# Nanobody mutations at a predicted interface with a Demequina YlxR protein

The target is a YlxR family protein from Demequina, and the sequence used may represent one domain of it.

Target sequence: MTLSSQPLASRTPASDPSGPVRTCVGCRKLDAQSVLMRVVLDGNLVVADLNRSLPGRGAWLHRSDECLATALQRRAFGRAFRAPQADASGITLES

The binder is a 113-residue nanobody (VHH), whose three variable loops are called CDR1, CDR2 and CDR3.

Starting nanobody: QVQLQESGGGLVQAGGSLRLSCAASGNSRLLALMGWYRQAPGKEREFVAAILRSGGAGYADSVKGRFTISRDNAKNTVYLQMNSLKPEDTAVYYCASGFYKYWGQGTQVTVSS

A model of the two together, with the target as the first chain:
């Protein structure tokens, strides 16, 4: 397997036909913005920005229970927003 | 959980205006992000606008500059001011909250040419 050895400099997120590439705060892997959920901070509450329309600093997360659980365990939202009091307990991935 | 009730729909001429209201009640965390979606017959439901409790708002490209979302946190009510209406804005408009898990029954907006 040589996928992990390919130079990152040969990939440009802005030139990808599927749109920007972002890092998931849970698993720390790159993926297309289109498959990630954007979240923003409103006061101390982490809020899902499902339509990518809300102002403010965004963080990105795979729409998976595993990535959400990892982000919560690692306190990734507080780090991403520079807000240790960030409350992500209301984030759910089901409708 | 959450209850949402839209009002303010109706028939209006192209170029006209309407103001929709969404009265909300329930768990305040689930009302932090509220928004409007619309669905025309035979089409998929599409995003219109969303607003945070702090007032930060976002819009679909098709309505920017014409529609304004606002909220009154004391009344738990969200508004959609729709100006310069076009026939393509004809749809049932839905209020939504709770990561869009909770939806109102919808209010019909019809824009005649």
């Amino acid at each position: 397997m040589t996928l992990s050895s390919q130079p990152l400099a040969s990939r440009t997120p802005a030139s990808d036909p599927s749109g920007p590439v972002r890092t998931c705060v849970g698993c720390r892997k790159l993926d297309a913005q289109s498959v990630l959920m954007r979240v923003v901070l409103d006061g101390n509450l982490v809020v899902a920005d499902l339509n990518r329309s809300l102002p403010g600093r965004g963080a990105w997360l795979h729409r998976s229970d595993e990535c959400l659980a990892t982000a919560l365990q690692r306190r990734a939202f507080g780090r991403a927003f520079r807000a240790p009091q960030a409350d992500a307990s209301g984030i759910t991935l089901e409708s | 959980q959450v209850q949402l009730q839209e009002s303010g729909g109706g028939l209006v001429q192209a170029g006209g205006s309407l103001r929709l209201s969404c009265a909300a009640s329930g768990n305040s965390r689930l009302l932090a992000l509220m928004g409007w979606y619309r669905q025309a017959p035979g089409k998929e439901r599409e995003f219109v606008a969303a607003i945070l409790r702090s007032g930060g708002a976002g819009y679909a490209d098709s309505v920017k500059g014409r529609f304004t979302i606002s909220r009154d946190n004391a009344k738990n009510t969200v508004y959609l001011q729709m100006n310069s209406l076009k026939p393509e804005d004809t749809a049932v408009y839905y209020c939504a909250s709770g990561f869009y898990k909770y939806w109102g029954q919808g209010t019909q907006v019809t824009v005649s040419s």

The site centers on the target's stretch from Val40 to Pro55, where strand and loop residues mix hydrophobic and polar side chains, and extends toward its C-terminus. Numbering is sequential along each chain and follows no antibody scheme. All structures and binding outcomes here come from computation, not experiment.

Each trial mutates the reference, meaning the best design so far, and is compared with it. Mutated residues always belong to the nanobody.

## Trial 1: R29S/L33V/F99I

In CDR1, Arg29 rests against the target's Leu45, forms a salt bridge with Asp87 and hydrogen-bonds to Ser89, while Leu33 contacts Val47 and Leu54. Phe99 in CDR3 lies against the target's Val47, Ala48, Gly90 and Ile91. Replacing all three with smaller residues is predicted to be beneficial, and the variant becomes the reference.

Ser29 has no stable contact, Val33 only grazes the target's Ala48 and Leu54, and Ile99 meets Leu50 and Glu94. The nanobody's Leu52 also loses the target's Val40 and Val47. These sparser contacts do not explain the gain, and no single mutation can be credited.

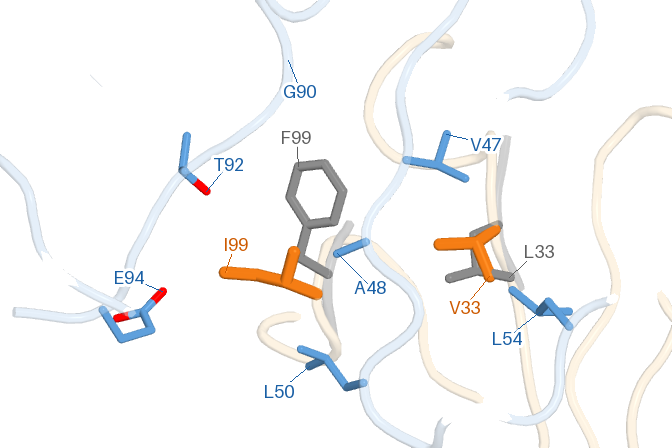
F99I and L33V near the target's Val47, Ala48, Leu50, Leu54 and Glu94, with old side chains gray, new ones orange and target residues blue. Throughout, dashed lines are the polar contacts of just the one model drawn; the text follows the consensus of the predictions, so the two can differ.

## Trial 2: Y100R

Tyr100 in CDR3 contacts the target's Leu50. With arginine in its place, computed binding goes up, and Y100R is carried forward.

Arg100 keeps the Leu50 contact and adds a salt bridge to the target's Glu94. Elsewhere, the nanobody's Val33 settles against Val47 and Leu54, and its Leu52 reaches Pro55. Arginine probably suits this spot because its aliphatic stem can cover a leucine while its charged tip reaches an acid.

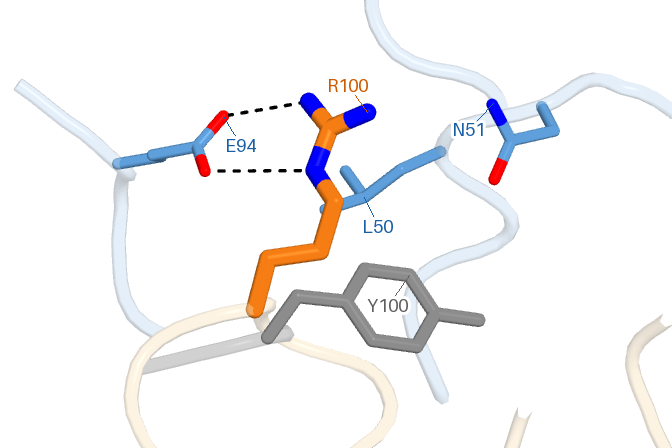
Y100R with the target's Leu50, Asn51 and Glu94.

## Trial 3: A50V

Ala50 in CDR2 lightly brushes the target's Ser53 and Leu54. Valine here makes predicted affinity decrease sharply, so the reference stands.

Val50 does press against the target's Leu54, but the nanobody's Val33 loses that same residue and its Leu52 loses Pro55. The branched side chain seems to gain its contact by disturbing its neighbors' fit.

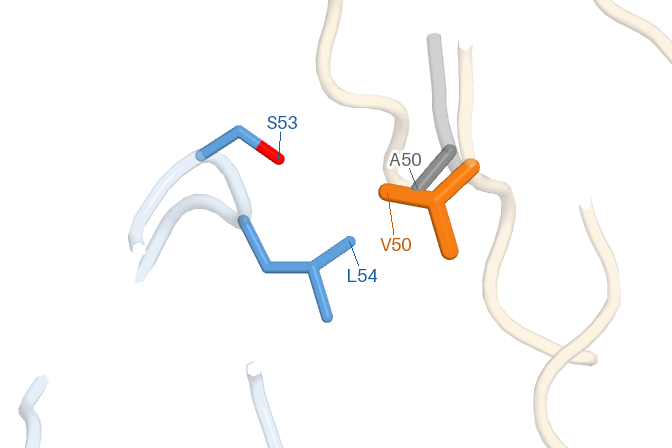
A50V beside the target's Ser53 and Leu54.

## Trial 4: S54D

Ser54 in CDR2 hydrogen-bonds to the target's Asp42. The change to aspartate is predicted to be deleterious and is not kept.

Asp54 makes a backbone hydrogen bond to Asp42, but the two negative charges now lie close together, and repulsion is the likely cost. The nanobody's Leu52 also slips off the target's Pro55.

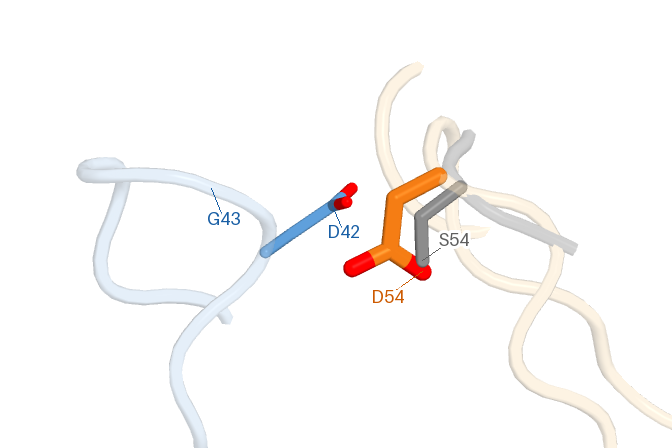
S54D with the target's Asp42 and Gly43.

## Trial 5: I99Q

In the current reference, Ile99 makes only glancing contact with the target's Leu50, Thr92 and Glu94. Predicted affinity increases with glutamine, and this variant becomes the reference.

Gln99 fits against the target's Ala48 and Thr92 and hydrogen-bonds to the Thr92 backbone. An unbranched side chain ending in an amide can both pack and satisfy a main-chain polar group, which plausibly gives it the advantage over isoleucine.

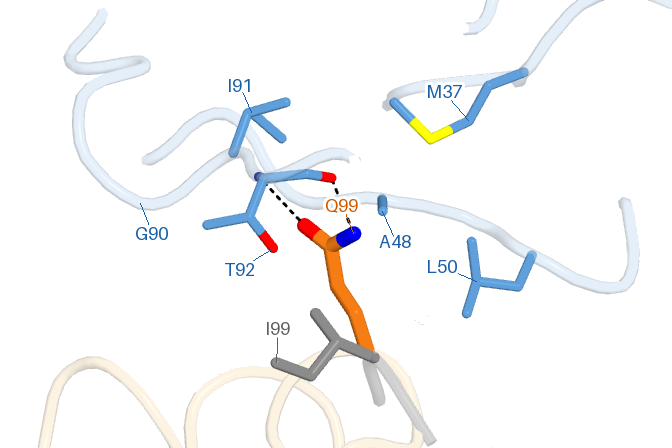
I99Q among the target's Met37, Ala48, Leu50 and Thr92.

## Trial 6: S29R/V33L/Q99F

This trial restores three starting residues while retaining Arg100. Beforehand, Ser29 has no lasting contact, Val33 touches the target's Val47 and Leu54, and Gln99 engages Ala48 and Thr92. Computed binding goes down steeply, and the reference is unchanged.

Arg29 recovers its interactions with the target's Leu45, Asp87 and Ser89, and Leu33 contacts Val47 and Leu54. Phe99 spreads over Met37, Ala48, Leu50, Thr92 and Leu93 but cannot make glutamine's hydrogen bond. That loss may matter, although this trial cannot separate the three mutations. A broader interface evidently need not be favored.

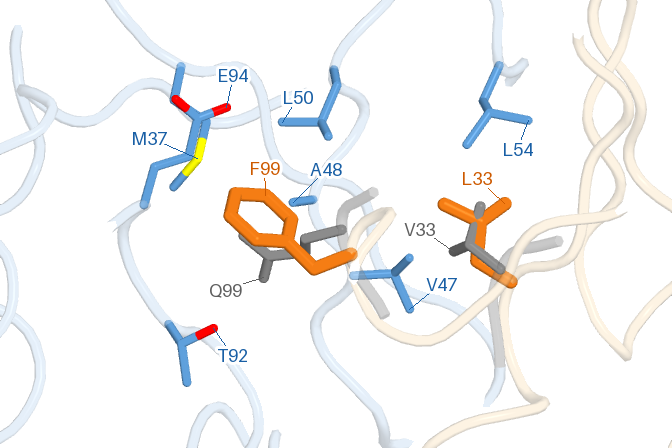
Q99F and V33L with the target's Met37, Val47, Ala48, Leu50, Leu54 and Thr92.

## Trial 7: L52A/Y59F/R100G

Leu52 in CDR2 lies against the target's Asp42, Leu54 and Pro55, Tyr59 skims Ser53, and Arg100 contacts Leu50. Together, the mutations are predicted to be strongly deleterious, and none is retained.

Ala52 reaches only Asp42, Gly100 has no stable contact, and Phe59 skims Ser53 as tyrosine did. The nanobody's Gln99 also loses its hydrogen bond to the target's Thr92. Removing side-chain packing from two loops probably accounts for the drop, though the share of each mutation is unknown.

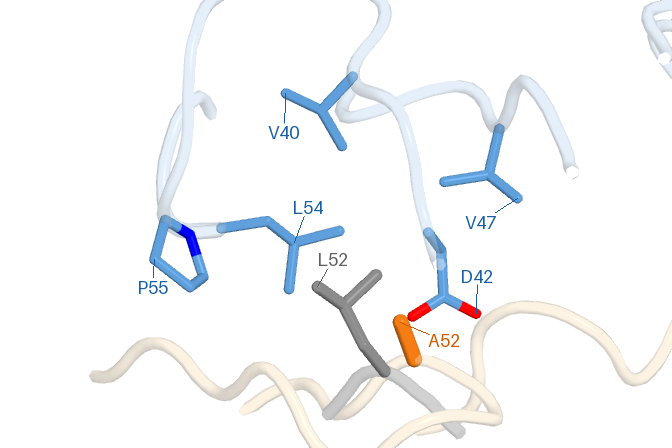
L52A with the target's Val40, Asp42, Val47, Leu54 and Pro55.

## Trial 8: G56D

Gly56 in CDR2 sits at the edge of the target's Leu54 and Pro55, hardly touching them. Aspartate lowers predicted affinity, so glycine stays.

Asp56 rests on Pro55, and the nanobody's Leu52 gains the target's Val40. However, Val33 loses its contact with the target's Leu54, and Ser54 loses its hydrogen bond to Asp42. Adding a side chain may shift the loop, and proline offers no partner for its charge.

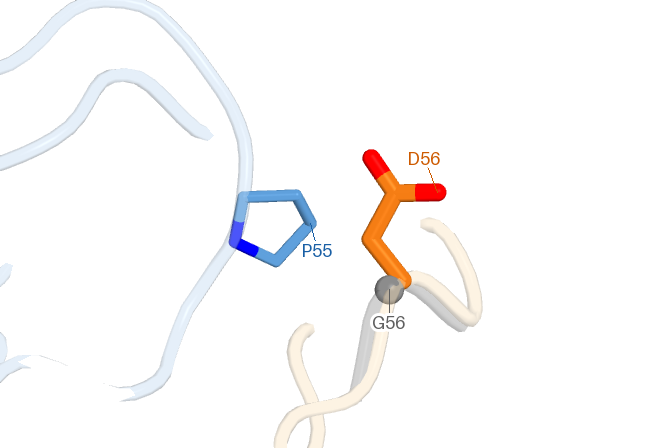
G56D next to the target's Pro55.

## Trial 9: V33K

Val33 sits against the target's hydrophobic Val47 and Leu54. With lysine, computed binding goes down by a large margin, and the mutation is dropped.

Lys33 keeps Leu54 and hydrogen-bonds to the backbone of the target's Ala48, but gives up Val47. The new bond probably cannot repay the cost of drawing a charged group out of water into these nonpolar surroundings.

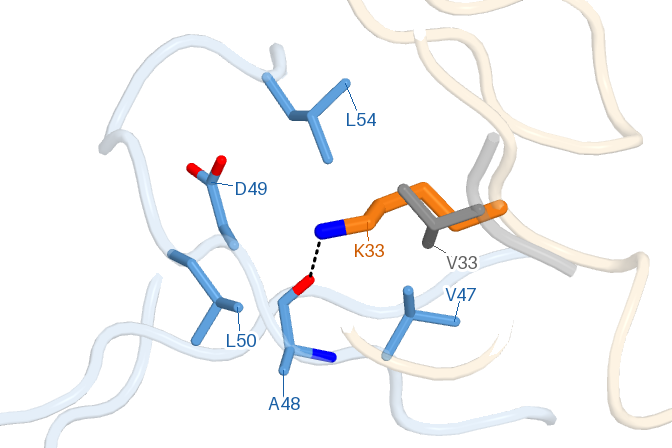
V33K with the target's Val47, Ala48, Asp49 and Leu54.

## Trial 10: G58V

Gly58 in CDR2 has only faint contact with the target's Ser53 and Leu54. Valine is predicted to be highly deleterious, and the reference holds.

The variant cannot be placed reliably on the target, so its contacts are unknown. There may be too little room for a side chain where this target loop passes.

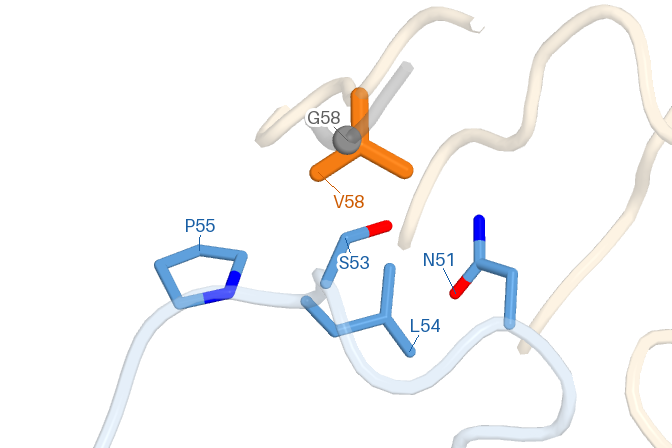
G58V near the target's Asn51, Ser53, Leu54 and Pro55.

## Trial 11: G58N

The same glycine, bordering the target's Ser53 and Leu54, is changed to the polar asparagine. Predicted affinity decreases greatly, and Gly58 is retained.

Again, no dependable bound arrangement emerges. Since polar and nonpolar replacements fare alike, the constraint is more likely space or glycine's backbone flexibility than polarity.

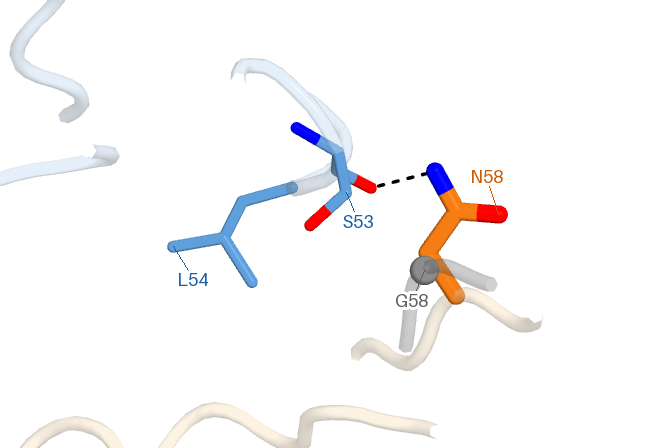
G58N beside the target's Ser53 and Leu54.

## Trial 12: S54R

In the reference, Ser54 hydrogen-bonds to the target's Asp42 through both backbone and side chain. Arginine is predicted to be neutral, which leaves the reference in place.

Arg54 preserves the backbone bond and lies along Asp42 and Gly43, without forming a salt bridge. This packing may offset the lost side-chain bond. Taken with S54D, the result suggests that this position is more sensitive to negative charge than to size.

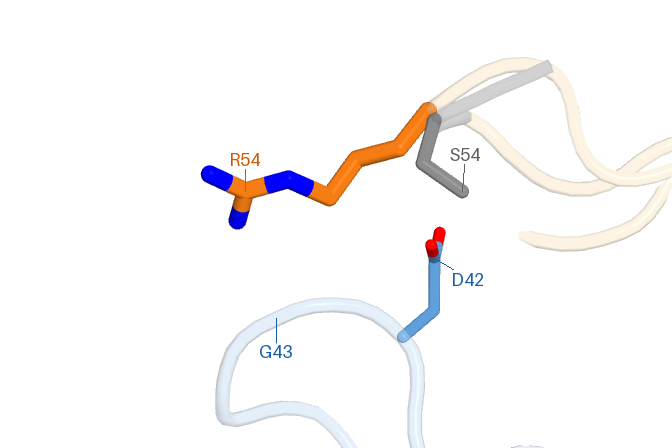
S54R with the target's Asp42 and Gly43.

## Trial 13: A50V/A57L/Q99L

Ala50 and Ala57 in CDR2 both graze the target's Ser53 and Leu54, with Ala57 also near Pro55. Gln99 contacts Ala48 and bonds to the Thr92 backbone. Computed binding goes down drastically with the three hydrophobic replacements, and they are discarded.

The modelled complex is too uncertain to assign contacts. A50V was already strongly unfavorable alone, and leucine cannot reproduce glutamine's hydrogen bond, but the individual effects of A57L and Q99L are unresolved.

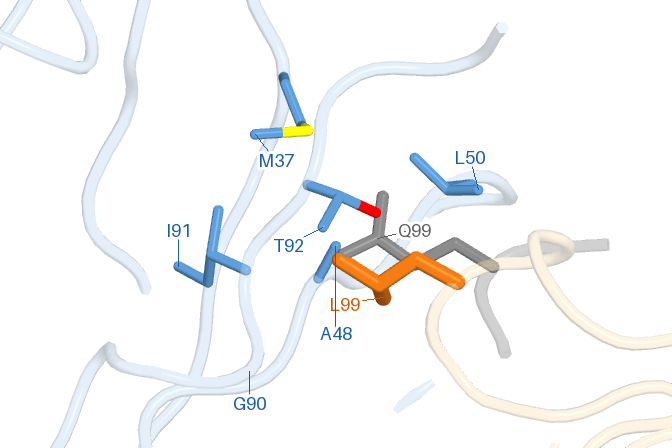
Q99L among the target's Met37, Ala48, Leu50 and Thr92.

## Trial 14: Q99F

Here Gln99, with its Ala48 contact and its hydrogen bond to the target's Thr92, is the only residue changed. Phenylalanine brings a large decrease in predicted affinity and is not adopted.

Phe99 touches the target's Ala48, Leu50 and Glu94 but no longer engages Thr92. Aromatic packing appears to be a poor substitute for the amide's interaction. This mutation alone could therefore account for much of the drop in trial 6.

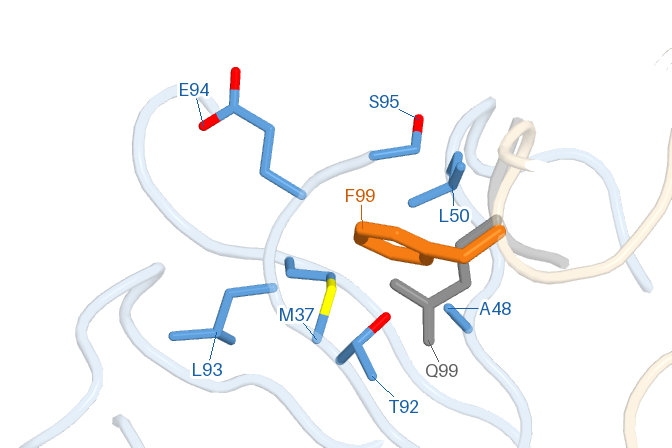
Q99F with the target's Ala48, Leu50, Thr92 and Glu94.

## Trial 15: A57I

Ala57 makes marginal contact with the target's Ser53, Leu54 and Pro55. Isoleucine is predicted to be deleterious, so alanine remains.

Despite its size, Ile57 touches those residues just as lightly. The nanobody's Leu52 picks up the target's Val40, while Val33 loses Leu54. The extra bulk seems to nudge the interface without adding useful packing of its own.

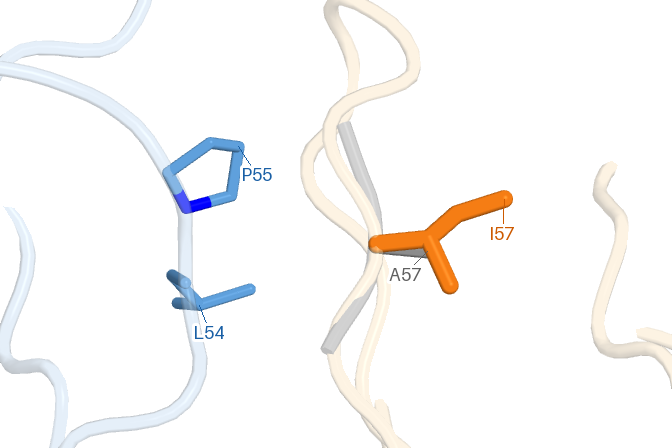
A57I near the target's Leu54 and Pro55.

## Trial 16: L52I/Q99M/R100E

Leu52 contacts the target's Asp42, Leu54 and Pro55, Gln99 engages Ala48 and Thr92, and Arg100 lies on Leu50. With all three mutated, computed binding goes down, and the reference is kept.

Ile52 misses Pro55, and the nanobody's Val33 loses the target's Leu54. Met99 packs widely, against Met37, Ala48, Leu50, Ile91 and Thr92, but lacks the hydrogen bond. Glu100 retains Leu50 with the opposite charge. Any of these changes could contribute.

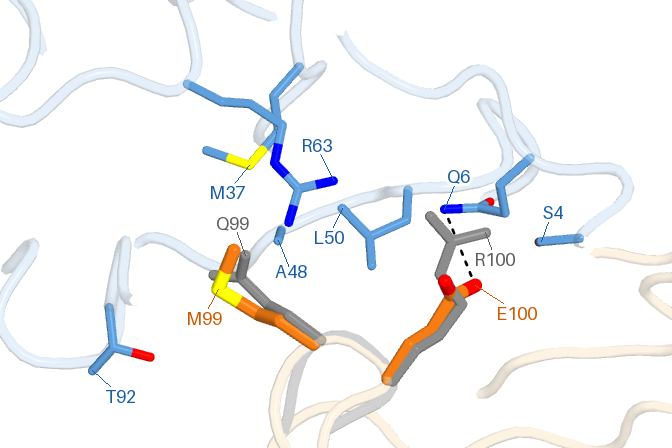
Q99M and R100E with the target's Met37, Ala48, Leu50, Arg63 and Thr92, the old binder overlaid on the new pose.

## Trial 17: L52E

Leu52 spans the target's Asp42, Leu54 and Pro55. Glutamate there is predicted to be severely deleterious and is rejected.

No trustworthy pose is found. In the reference geometry, glutamate would bring a negative charge close to Asp42 and replace a hydrophobic partner of Leu54 and Pro55, both plausible penalties.

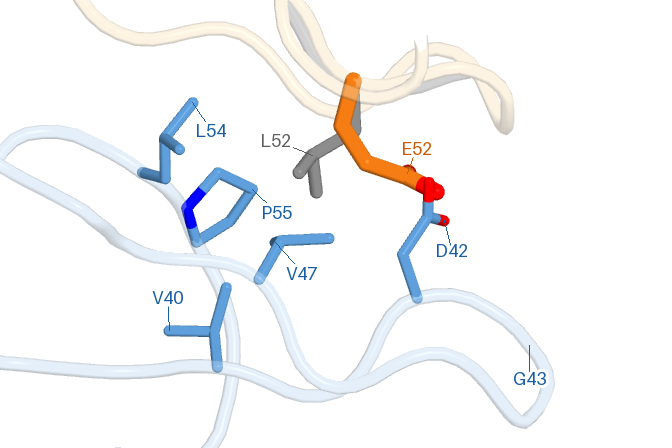
L52E with the target's Asp42, Val47, Leu54 and Pro55, the variant overlaid on the earlier design's pose.

## Trial 18: Q99K

Gln99, which contacts the target's Ala48 and bonds to the Thr92 backbone, is replaced by another long polar residue. Predicted affinity decreases markedly with lysine, and glutamine is kept.

Lys99 hydrogen-bonds to the backbone of the target's Gly90 instead, losing the Ala48 and Thr92 contacts, and the neighboring Arg100 comes off Leu50. Hydrogen bonding as such seems insufficient, so glutamine's particular reach and lack of charge probably matter.

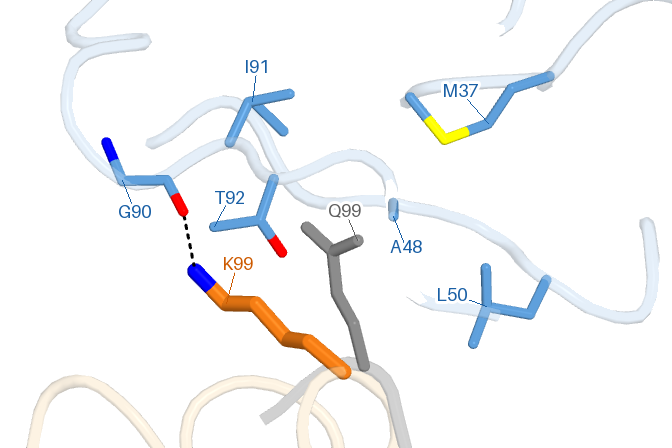
Q99K with the target's Ala48, Leu50, Gly90 and Thr92.

## Trial 19: L52H

Histidine replaces Leu52 at its contact with the target's Asp42, Leu54 and Pro55. Computed binding goes down sharply, and leucine stays.

The variant's placement is too uncertain to interpret. As with glutamate, a polar group probably suits the Leu54 and Pro55 surface poorly, and the rigid ring may also fit less well.

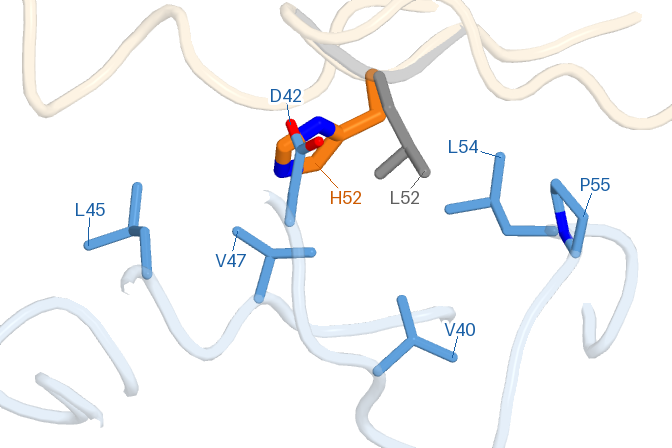
L52H with the target's Val40, Asp42, Leu54 and Pro55, the variant overlaid on the earlier design's pose.

## The final design

The best design overall is the reference established in trial 5, carrying R29S/L33V/F99Q/Y100R relative to the start. Its predicted binding is far better than the starting nanobody's, and its interface is modelled with confidence.

Final sequence: QVQLQESGGGLVQAGGSLRLSCAASGNSSLLAVMGWYRQAPGKEREFVAAILRSGGAGYADSVKGRFTISRDNAKNTVYLQMNSLKPEDTAVYYCASGQRKYWGQGTQVTVSS

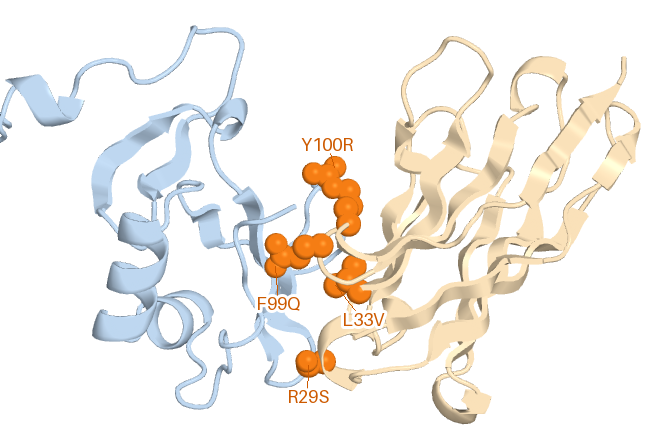
The whole final complex, with the target pale blue, the binder pale orange and side chains that differ from the start as orange spheres.

## What the target wants from a binder

The predictions favor compact hydrophobic side chains around the target's Leu54. The nanobody's Val33 covers Val47 and Leu54, and its Leu52 spans Asp42, Leu54 and Pro55. At the target's Asp42, they favor backbone hydrogen bonds from the nanobody's Arg53 and position 54, where serine and arginine serve about equally. Framework residues Tyr37 and Phe47, never varied, respectively hydrogen-bond to the target's Asn51 and contact Asn51 and Ser53.

In CDR3, the preference is for glutamine at 99, whose neutral amide reaches the target's Thr92 backbone. Arginine is favored over tyrosine at 100, where it lies on the target's Leu50; its salt bridge to Glu94 does not persist in the final model. Position 29 needs no target contact in this design.

The predictions disfavor lysine at the nanobody's position 33, polar residues at 52, aspartate at 54, and phenylalanine or lysine at 99. They also favor leaving its Ala50, Gly56, Ala57 and Gly58 small, since every enlargement tried along the target's Ser53 to Pro55 loop lowers computed binding.